Scientist: The target is a pentapeptide repeat protein from Treponema: MFNFDKKTEYDDFLELLKKTDSLNSLNLSGLEFDGLDFSKKSFTGCIFSNSKFKNCNCSNLHLRMCFFDFCEIESCNFQNSDIQFSSFGGAKIIRTDFKNSELLQNNFNGIRAEEVFFNDSDLYSSRFMFSFLKNVYFQNCNLKKTLFLHSKEDAVSYKSSNTREAVFTEGDEFV

The starting design is a 69-residue minibinder: GLSLRAIILNIAIDDIIKIHQGIAKSEGSEKAKEVAEQLKEAQKENFEDPEKLAEIISDGKSNLAKLVR

Computed backbone of the complex, before any changes:
Amino acid sequence: MFNFDKKTEYDDFLELLKKTDSLNSLNLSGLEFDGLDFSKKSFTGCIFSNSKFKNCNCSNLHLRMCFFDFCEIESCNFQNSDIQFSSFGGAKIIRTDFKNSELLQNNFNGIRAEEVFFNDSDLYSSRFMFSFLKNVYFQNCNLKKTLFLHSKEDAVSYKSSNTREAVFTEGDEFV
Amino acid sequence: GLSLRAIILNIAIDDIIKIHQGIAKSEGSEKAKEVAEQLKEAQKENFEDPEKLAEIISDGKSNLAKLVR
């Protein structure tokens, strides 16, 4: 019995990536991307769930309603990206750079992150609940209305960041 | 009690519901409104079951991809 779930084949995706700047409504789940250049592209409603990204250039992205849940993301560059209403829930993120990005209203809940940089970013209303954060940097960020409830931290920096209305423990609720 | 996986999946479902509600409000989409309500009811009935929550999320993602086309 065959299940026709309309996944995009890897080689077909590579052709699309070369030929188009806007990629919409693709099912790219369960794929492995190594050393690819995603930079300057726009993805809307794309599903990358359970995929692996290694050594990818993901800089200057425009992402809306995209799903990277339960991904493995290693040694990737997301600098200068604009990512909103998107999910990285449950992802493992290692040695990855999100600096200088607009990261509004995203789901980072349940991530396992090590050596990850969010410096100089706007993270307004993004969530990191139930996450494990080791050597993660939120320096010079807007963290207004972010949620970190039930997160475990080992060497996390919030230096020079706006943490107004951010929730780190029960009882830090808005009035 | 809820497992960690169920917690993560429920939060992901909440996000998908909010996105559908936003589309329904901003674009007047009756389909997005219906999907948001269906997801809420399915979530309520399966709150502690990670396997069923994963199915609900898969349905929600598929519907969202269709709506943004």
């Amino acid at each position: 019995m065959f299940n026709f779930d309309k996944k995009t084949e890897y080689d077909d995706f590579l052709e699309l990536l070369k030929k188009t700047d806007s990629l919409n409504s693709l099912n790219l789940s369960g794929l492995e991307f190594d050393g690819l250049d995603f930079s300057k592209k726009s993805f809307t409603g794309c599903i990358f769930s359970n995929s692996k990204f290694k050594n990818c250039n993901c800089s200057n992205l425009h992402l809306r309603m995209c799903f990277f849940d339960f991904c493995e993301i290693e040694s990737c560059n997301f600098q200068n990206s604009d990512i909103q209403f998107s999910s990285f829930g449950g992802a493992k993120i290692i040695r990855t750079d999100f600096k200088n990005s607009e990261l509004l209203q995203n789901n980072f809940n349940g991530i396992r992150a090590e050596e990850v940089f969010f410096n100089d970013s706007d993270l307004y209303s993004s969530r990191f609940m139930f996450s494990f954060l080791k050597n993660v940097y939120f320096q010079n960020c807007n963290l207004k209305k972010t949620l970190f409830l039930h997160s475990k931290e080992d060497a996390v920096s919030y230096k020079s960041s706006n943490t107004r209305e951010a929730v780190f423990t029960e009882g830090d609720e808005f009035v | 009690g809820l497992s960690l996986r169920a917690i993560i999946l429920n939060i992901a479902i909440d996000d998908i519901i909010k996105i559908h509600q936003g589309i329904a409000k901003s674009e007047g989409s009756e389909k997005a409104k219906e999907v948001a309500e269906q997801l809420k009811e399915a979530q309520k009935e399966n709150f502690e079951d990670p396997e069923k929550l994963a199915e609900i999320i898969s349905d929600g993602k598929s519907n969202l991809a269709k709506l943004v086309r």

Where do they meet?

Colleague: Binder helix 1 lies across target Met65, Phe67, Phe70 and Phe130, and meets the polar Asn107, Asn109 and Arg127. Helix 3 reaches target Ser25, Ile47 and Asp69. All structures and binding outcomes here are computed, not measured.

Scientist: What does R69Q do?

Colleague: Predicted binding is about the same, so the parent sequence stays. At the binder's tail, arginine only grazes target Ser25, while glutamine rests against it.

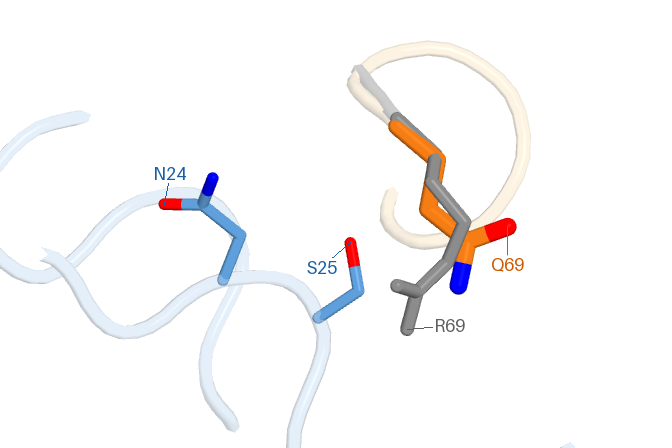
R69Q beside target Asn24 and Ser25, with the old side chain gray, the new one orange and target residues blue. Throughout, dashed lines are the polar contacts of just the one model drawn; the text goes by what most predictions agree on, which may be fewer bonds.

Scientist: And L9K, in helix 1?

Colleague: This mutant is a poorer predicted binder. Leucine sits against target Phe70, and a charge probably suits that ring badly, though lysine cannot be placed reliably.

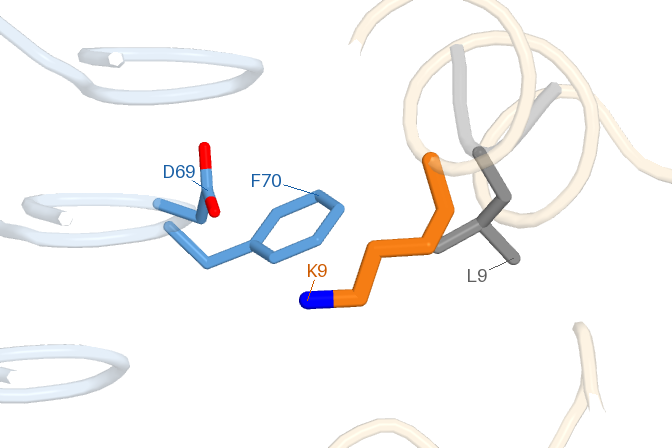
L9K with target Asp69 and Phe70.

Scientist: How about D15I, in the same helix?

Colleague: The modelled interface deteriorates. Aspartate hydrogen-bonds to target Asn107 and forms a salt bridge with Arg127. The mutant's geometry is uncertain, but an isoleucine side chain can do neither.

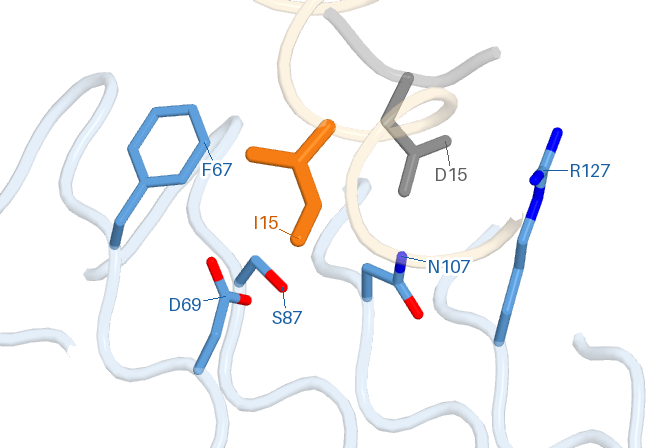
D15I with target residues including Asn107 and Arg127.

Scientist: What happens with I8K?

Colleague: It is expected to hurt. This helix 1 isoleucine touches target Phe70 and Gly110. No dependable arrangement emerges for lysine, whose charge may be costly to bury there.

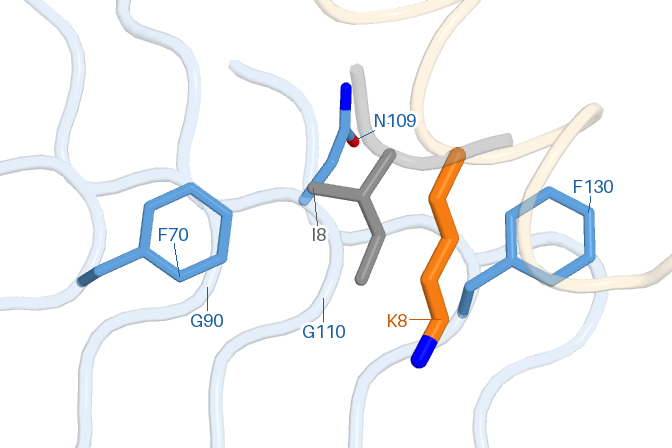
I8K among target Phe70, Gly90, Asn109, Gly110 and Phe130.

Scientist: And A12I, one turn along?

Colleague: The modelled interface improves greatly, and this becomes the parent sequence. Alanine hardly reaches target Asn107, whereas isoleucine packs against Asp69 and Phe70. The larger hydrophobic side chain plausibly fills a gap.

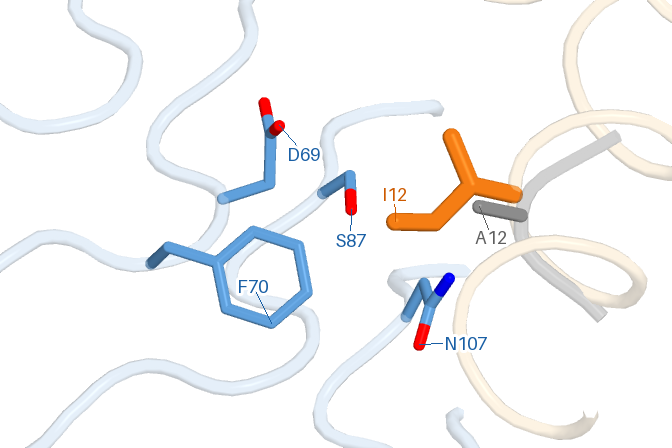
A12I with target Asp69, Phe70, Ser87 and Asn107.

Scientist: What about I16F+S62Q?

Colleague: The pair is far inferior by the score. In the parent sequence, Ile16 of helix 1 contacts target Phe67, and Ser62 of helix 3 hydrogen-bonds to the backbone of target Phe4. Either larger replacement might crowd the interface, but the mutant's placement is unreliable and neither mutation can be blamed alone.

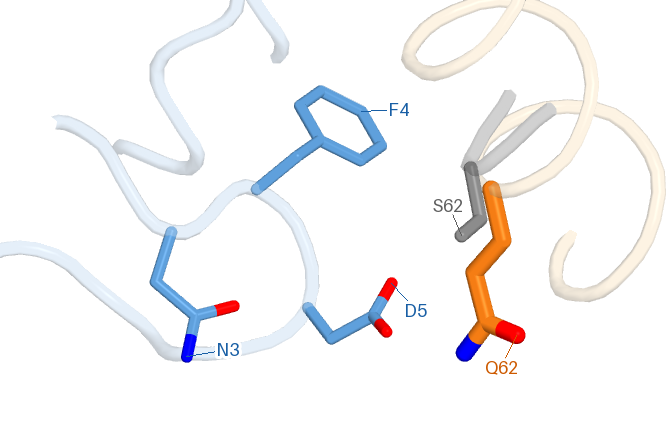
S62Q near target Asn3, Phe4 and Asp5.

Scientist: How does R69Q fare with binder Ile12 present?

Colleague: Now it is predicted to boost binding, and it joins the parent sequence. Arginine here lies against target Ser25, with a backbone hydrogen bond to it, while glutamine keeps just the packing. These contacts don't explain the gain, but a mutation's effect can evidently depend on its background.

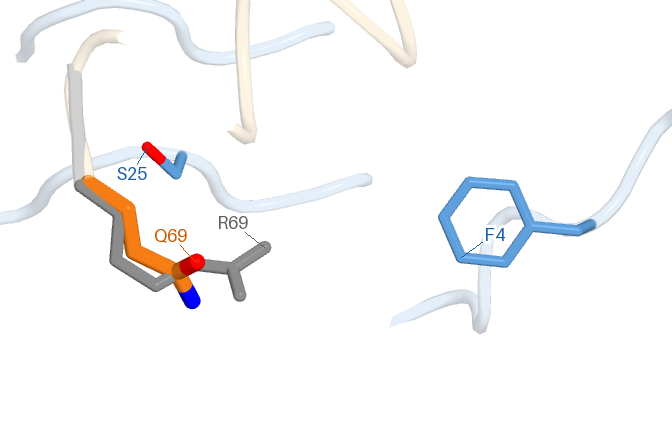
R69Q with target Phe4 and Ser25.

Scientist: And D15E+Q69T?

Colleague: The modelled interface deteriorates sharply. Glutamate keeps the salt bridge to target Arg127 but touches Asn107 without the hydrogen bond. Threonine trades packing for a hydrogen bond to target Ser25, and binder Ile12 picks up contact with target Phe70. Aspartate's shorter reach may matter, although the two mutations aren't separated.

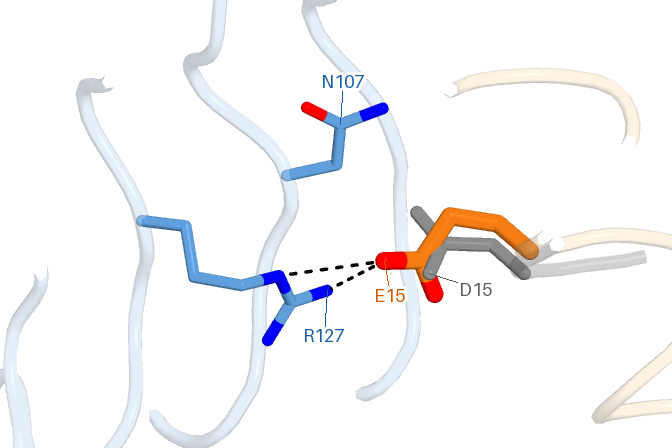
D15E beside target Asn107 and Arg127.

Scientist: What does A65W do in helix 3?

Colleague: It is predicted to diminish binding greatly. Alanine nestles against target Ser25 and makes a backbone hydrogen bond to it. Tryptophan has no trustworthy modelled position, and is probably too bulky for so close an approach.

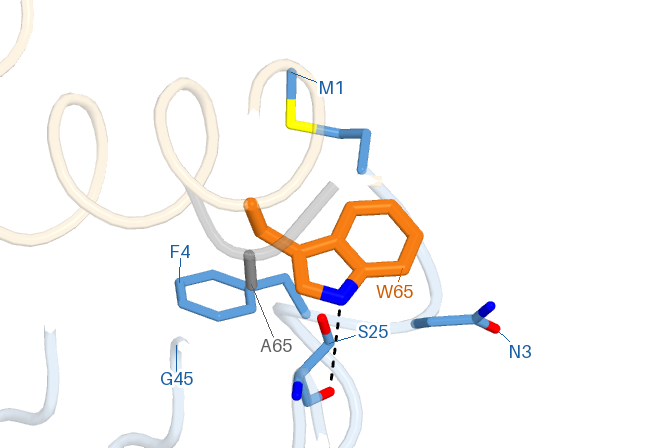
A65W with target residues including Phe4, Ser25 and Gly45.

Scientist: How about I12T+I19Y, both in helix 1?

Colleague: That mutant is a much poorer predicted binder. Threonine exchanges isoleucine's packing against target Asp69 for a hydrogen bond to Asn107. Tyrosine retains contact with target Met65 and adds Phe85, hydrogen-bonding to its backbone. Lost packing at position 12 or excess bulk at 19 could outweigh the new bonds.

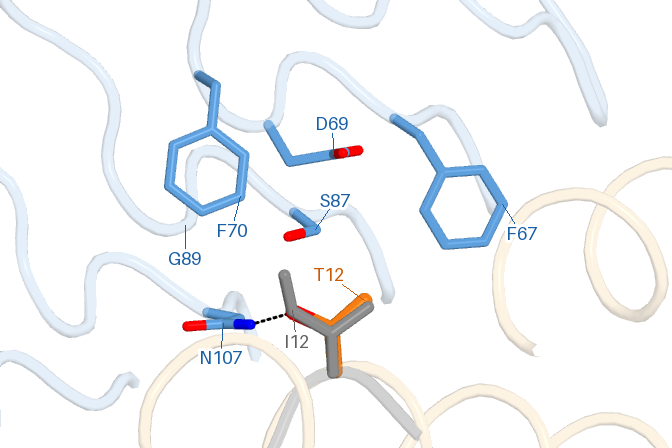
I12T with target residues including Asp69, Phe70 and Asn107.

Scientist: And I19L+D59A?

Colleague: Together they are expected to help, and both enter the parent sequence. Leucine keeps isoleucine's contact with target Met65 and also reaches Phe85. In helix 3, binder Asp59 only brushes target Met1 and Phe2, and alanine has no lasting contact. Broader hydrophobic packing is a plausible cause, but neither mutation appears alone.

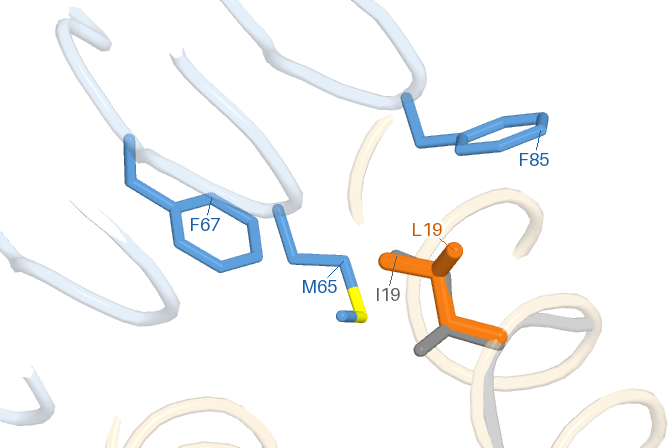
I19L among target Met65, Phe67 and Phe85.

Scientist: What about E30K, in helix 2?

Colleague: It is roughly level by the score and isn't kept. Neither residue steadily contacts the target, which may be why reversing the charge matters little.

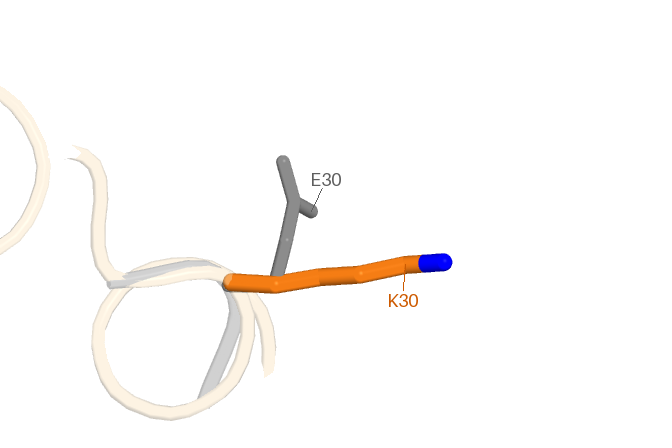
E30K, with no target residue near enough to draw.

Scientist: And I7Y, in helix 1?

Colleague: It is expected to hurt badly. Both side chains lie against target Phe130, so the contacts leave the drop unexplained. A larger ring with a polar hydroxyl may simply fit less well.

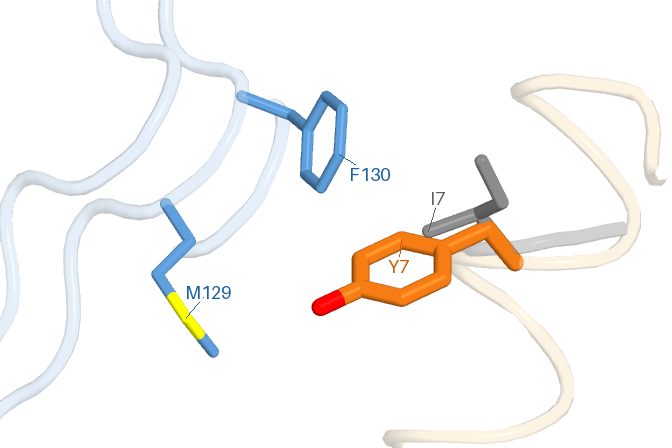
I7Y beside target Met129 and Phe130.

Scientist: What comes of S29D?

Colleague: The modelled interface is essentially unchanged, and the parent sequence stands. This binder loop position has no consistent target partner as serine or aspartate.

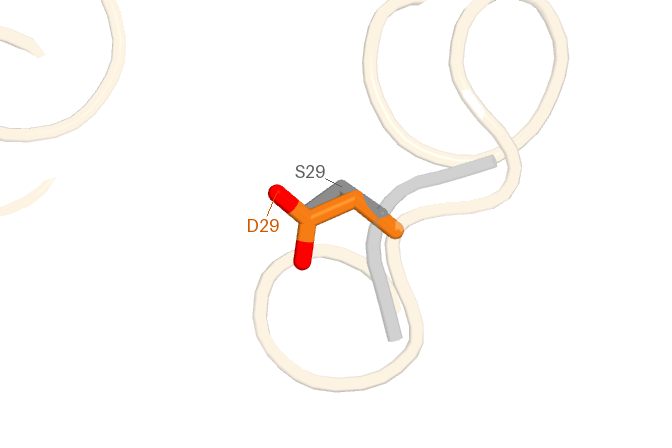
S29D, with no target residue within drawing range.

Scientist: How does I8V+A65E fare?

Colleague: It is markedly inferior by the score. Binder Ile8 covers target Phe70, Gly90 and Gly110, while binder Ala65 meets target Phe4 and Ser25, with its backbone hydrogen bond to the latter. Valine may underfill one spot, or glutamate force charge and bulk into the other. The mutant's structure is uncertain, and either could be responsible.

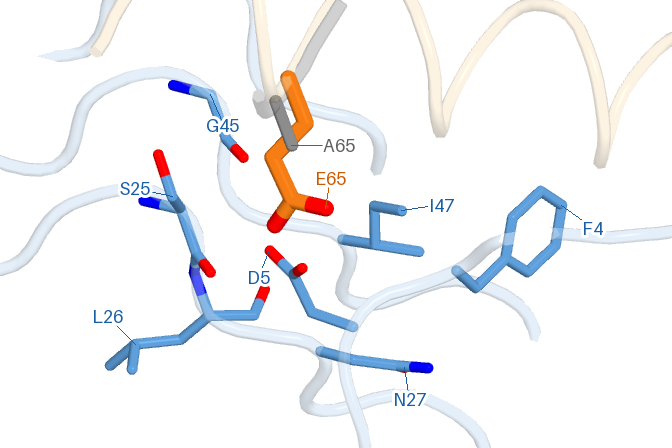
A65E with target residues including Phe4, Asp5 and Ser25.

Scientist: And I11S, in helix 1?

Colleague: This mutant is a better predicted binder and becomes the parent sequence. Isoleucine leans on target Asn109 and Phe130, whereas serine hydrogen-bonds to Asn107 and Asn109. Binder Ile12 also gains contact with target Phe67. A small hydroxyl seems to suit those amides better than a hydrocarbon does.

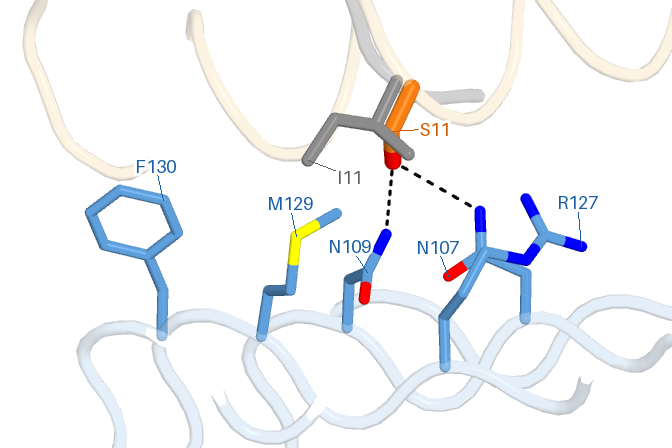
I11S with target residues including Asn107, Asn109 and Phe130.

Scientist: Which design ranks highest overall?

Colleague: The one carrying I11S+A12I+I19L+D59A+R69Q, which has a confidently modelled interface and is far superior to the start by the score: GLSLRAIILNSIIDDIIKLHQGIAKSEGSEKAKEVAEQLKEAQKENFEDPEKLAEIISAGKSNLAKLVQ

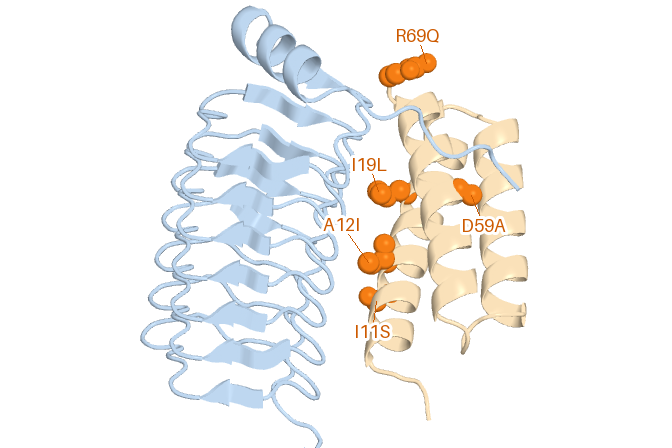
The final complex, with the target pale blue, the binder pale orange and side chains that differ from the start as orange spheres.

Scientist: So what does this target want from a binder?

Colleague: The predictions favor an aliphatic face on helix 1: Leu4 and Ile7 against target Phe130, Ile8 and Leu9 against target Phe70, Ile12 and Ile16 against target Phe67, and Leu19 against target Met65 and Phe85. Beside that face they favor short polar side chains, with Ser11 bonding to target Asn107 and Asn109, and Asp15 to target Asn107 and Arg127.

On helix 3, binder Lys61 pairs with target Ser49 and Asp69, and binder Leu64 and Val68 cover target Met65, though no mutant tests these positions. Near target Ser25, the predictions favor a small Ala65 and, in this background, Gln69.

They disfavor lysine at binder positions 8 and 9, tyrosine at 7, tryptophan at 65 and replacing Asp15. Extra hydrogen bonds alone don't ensure better predicted binding, so each side chain should match both the space and the polarity of the patch it faces.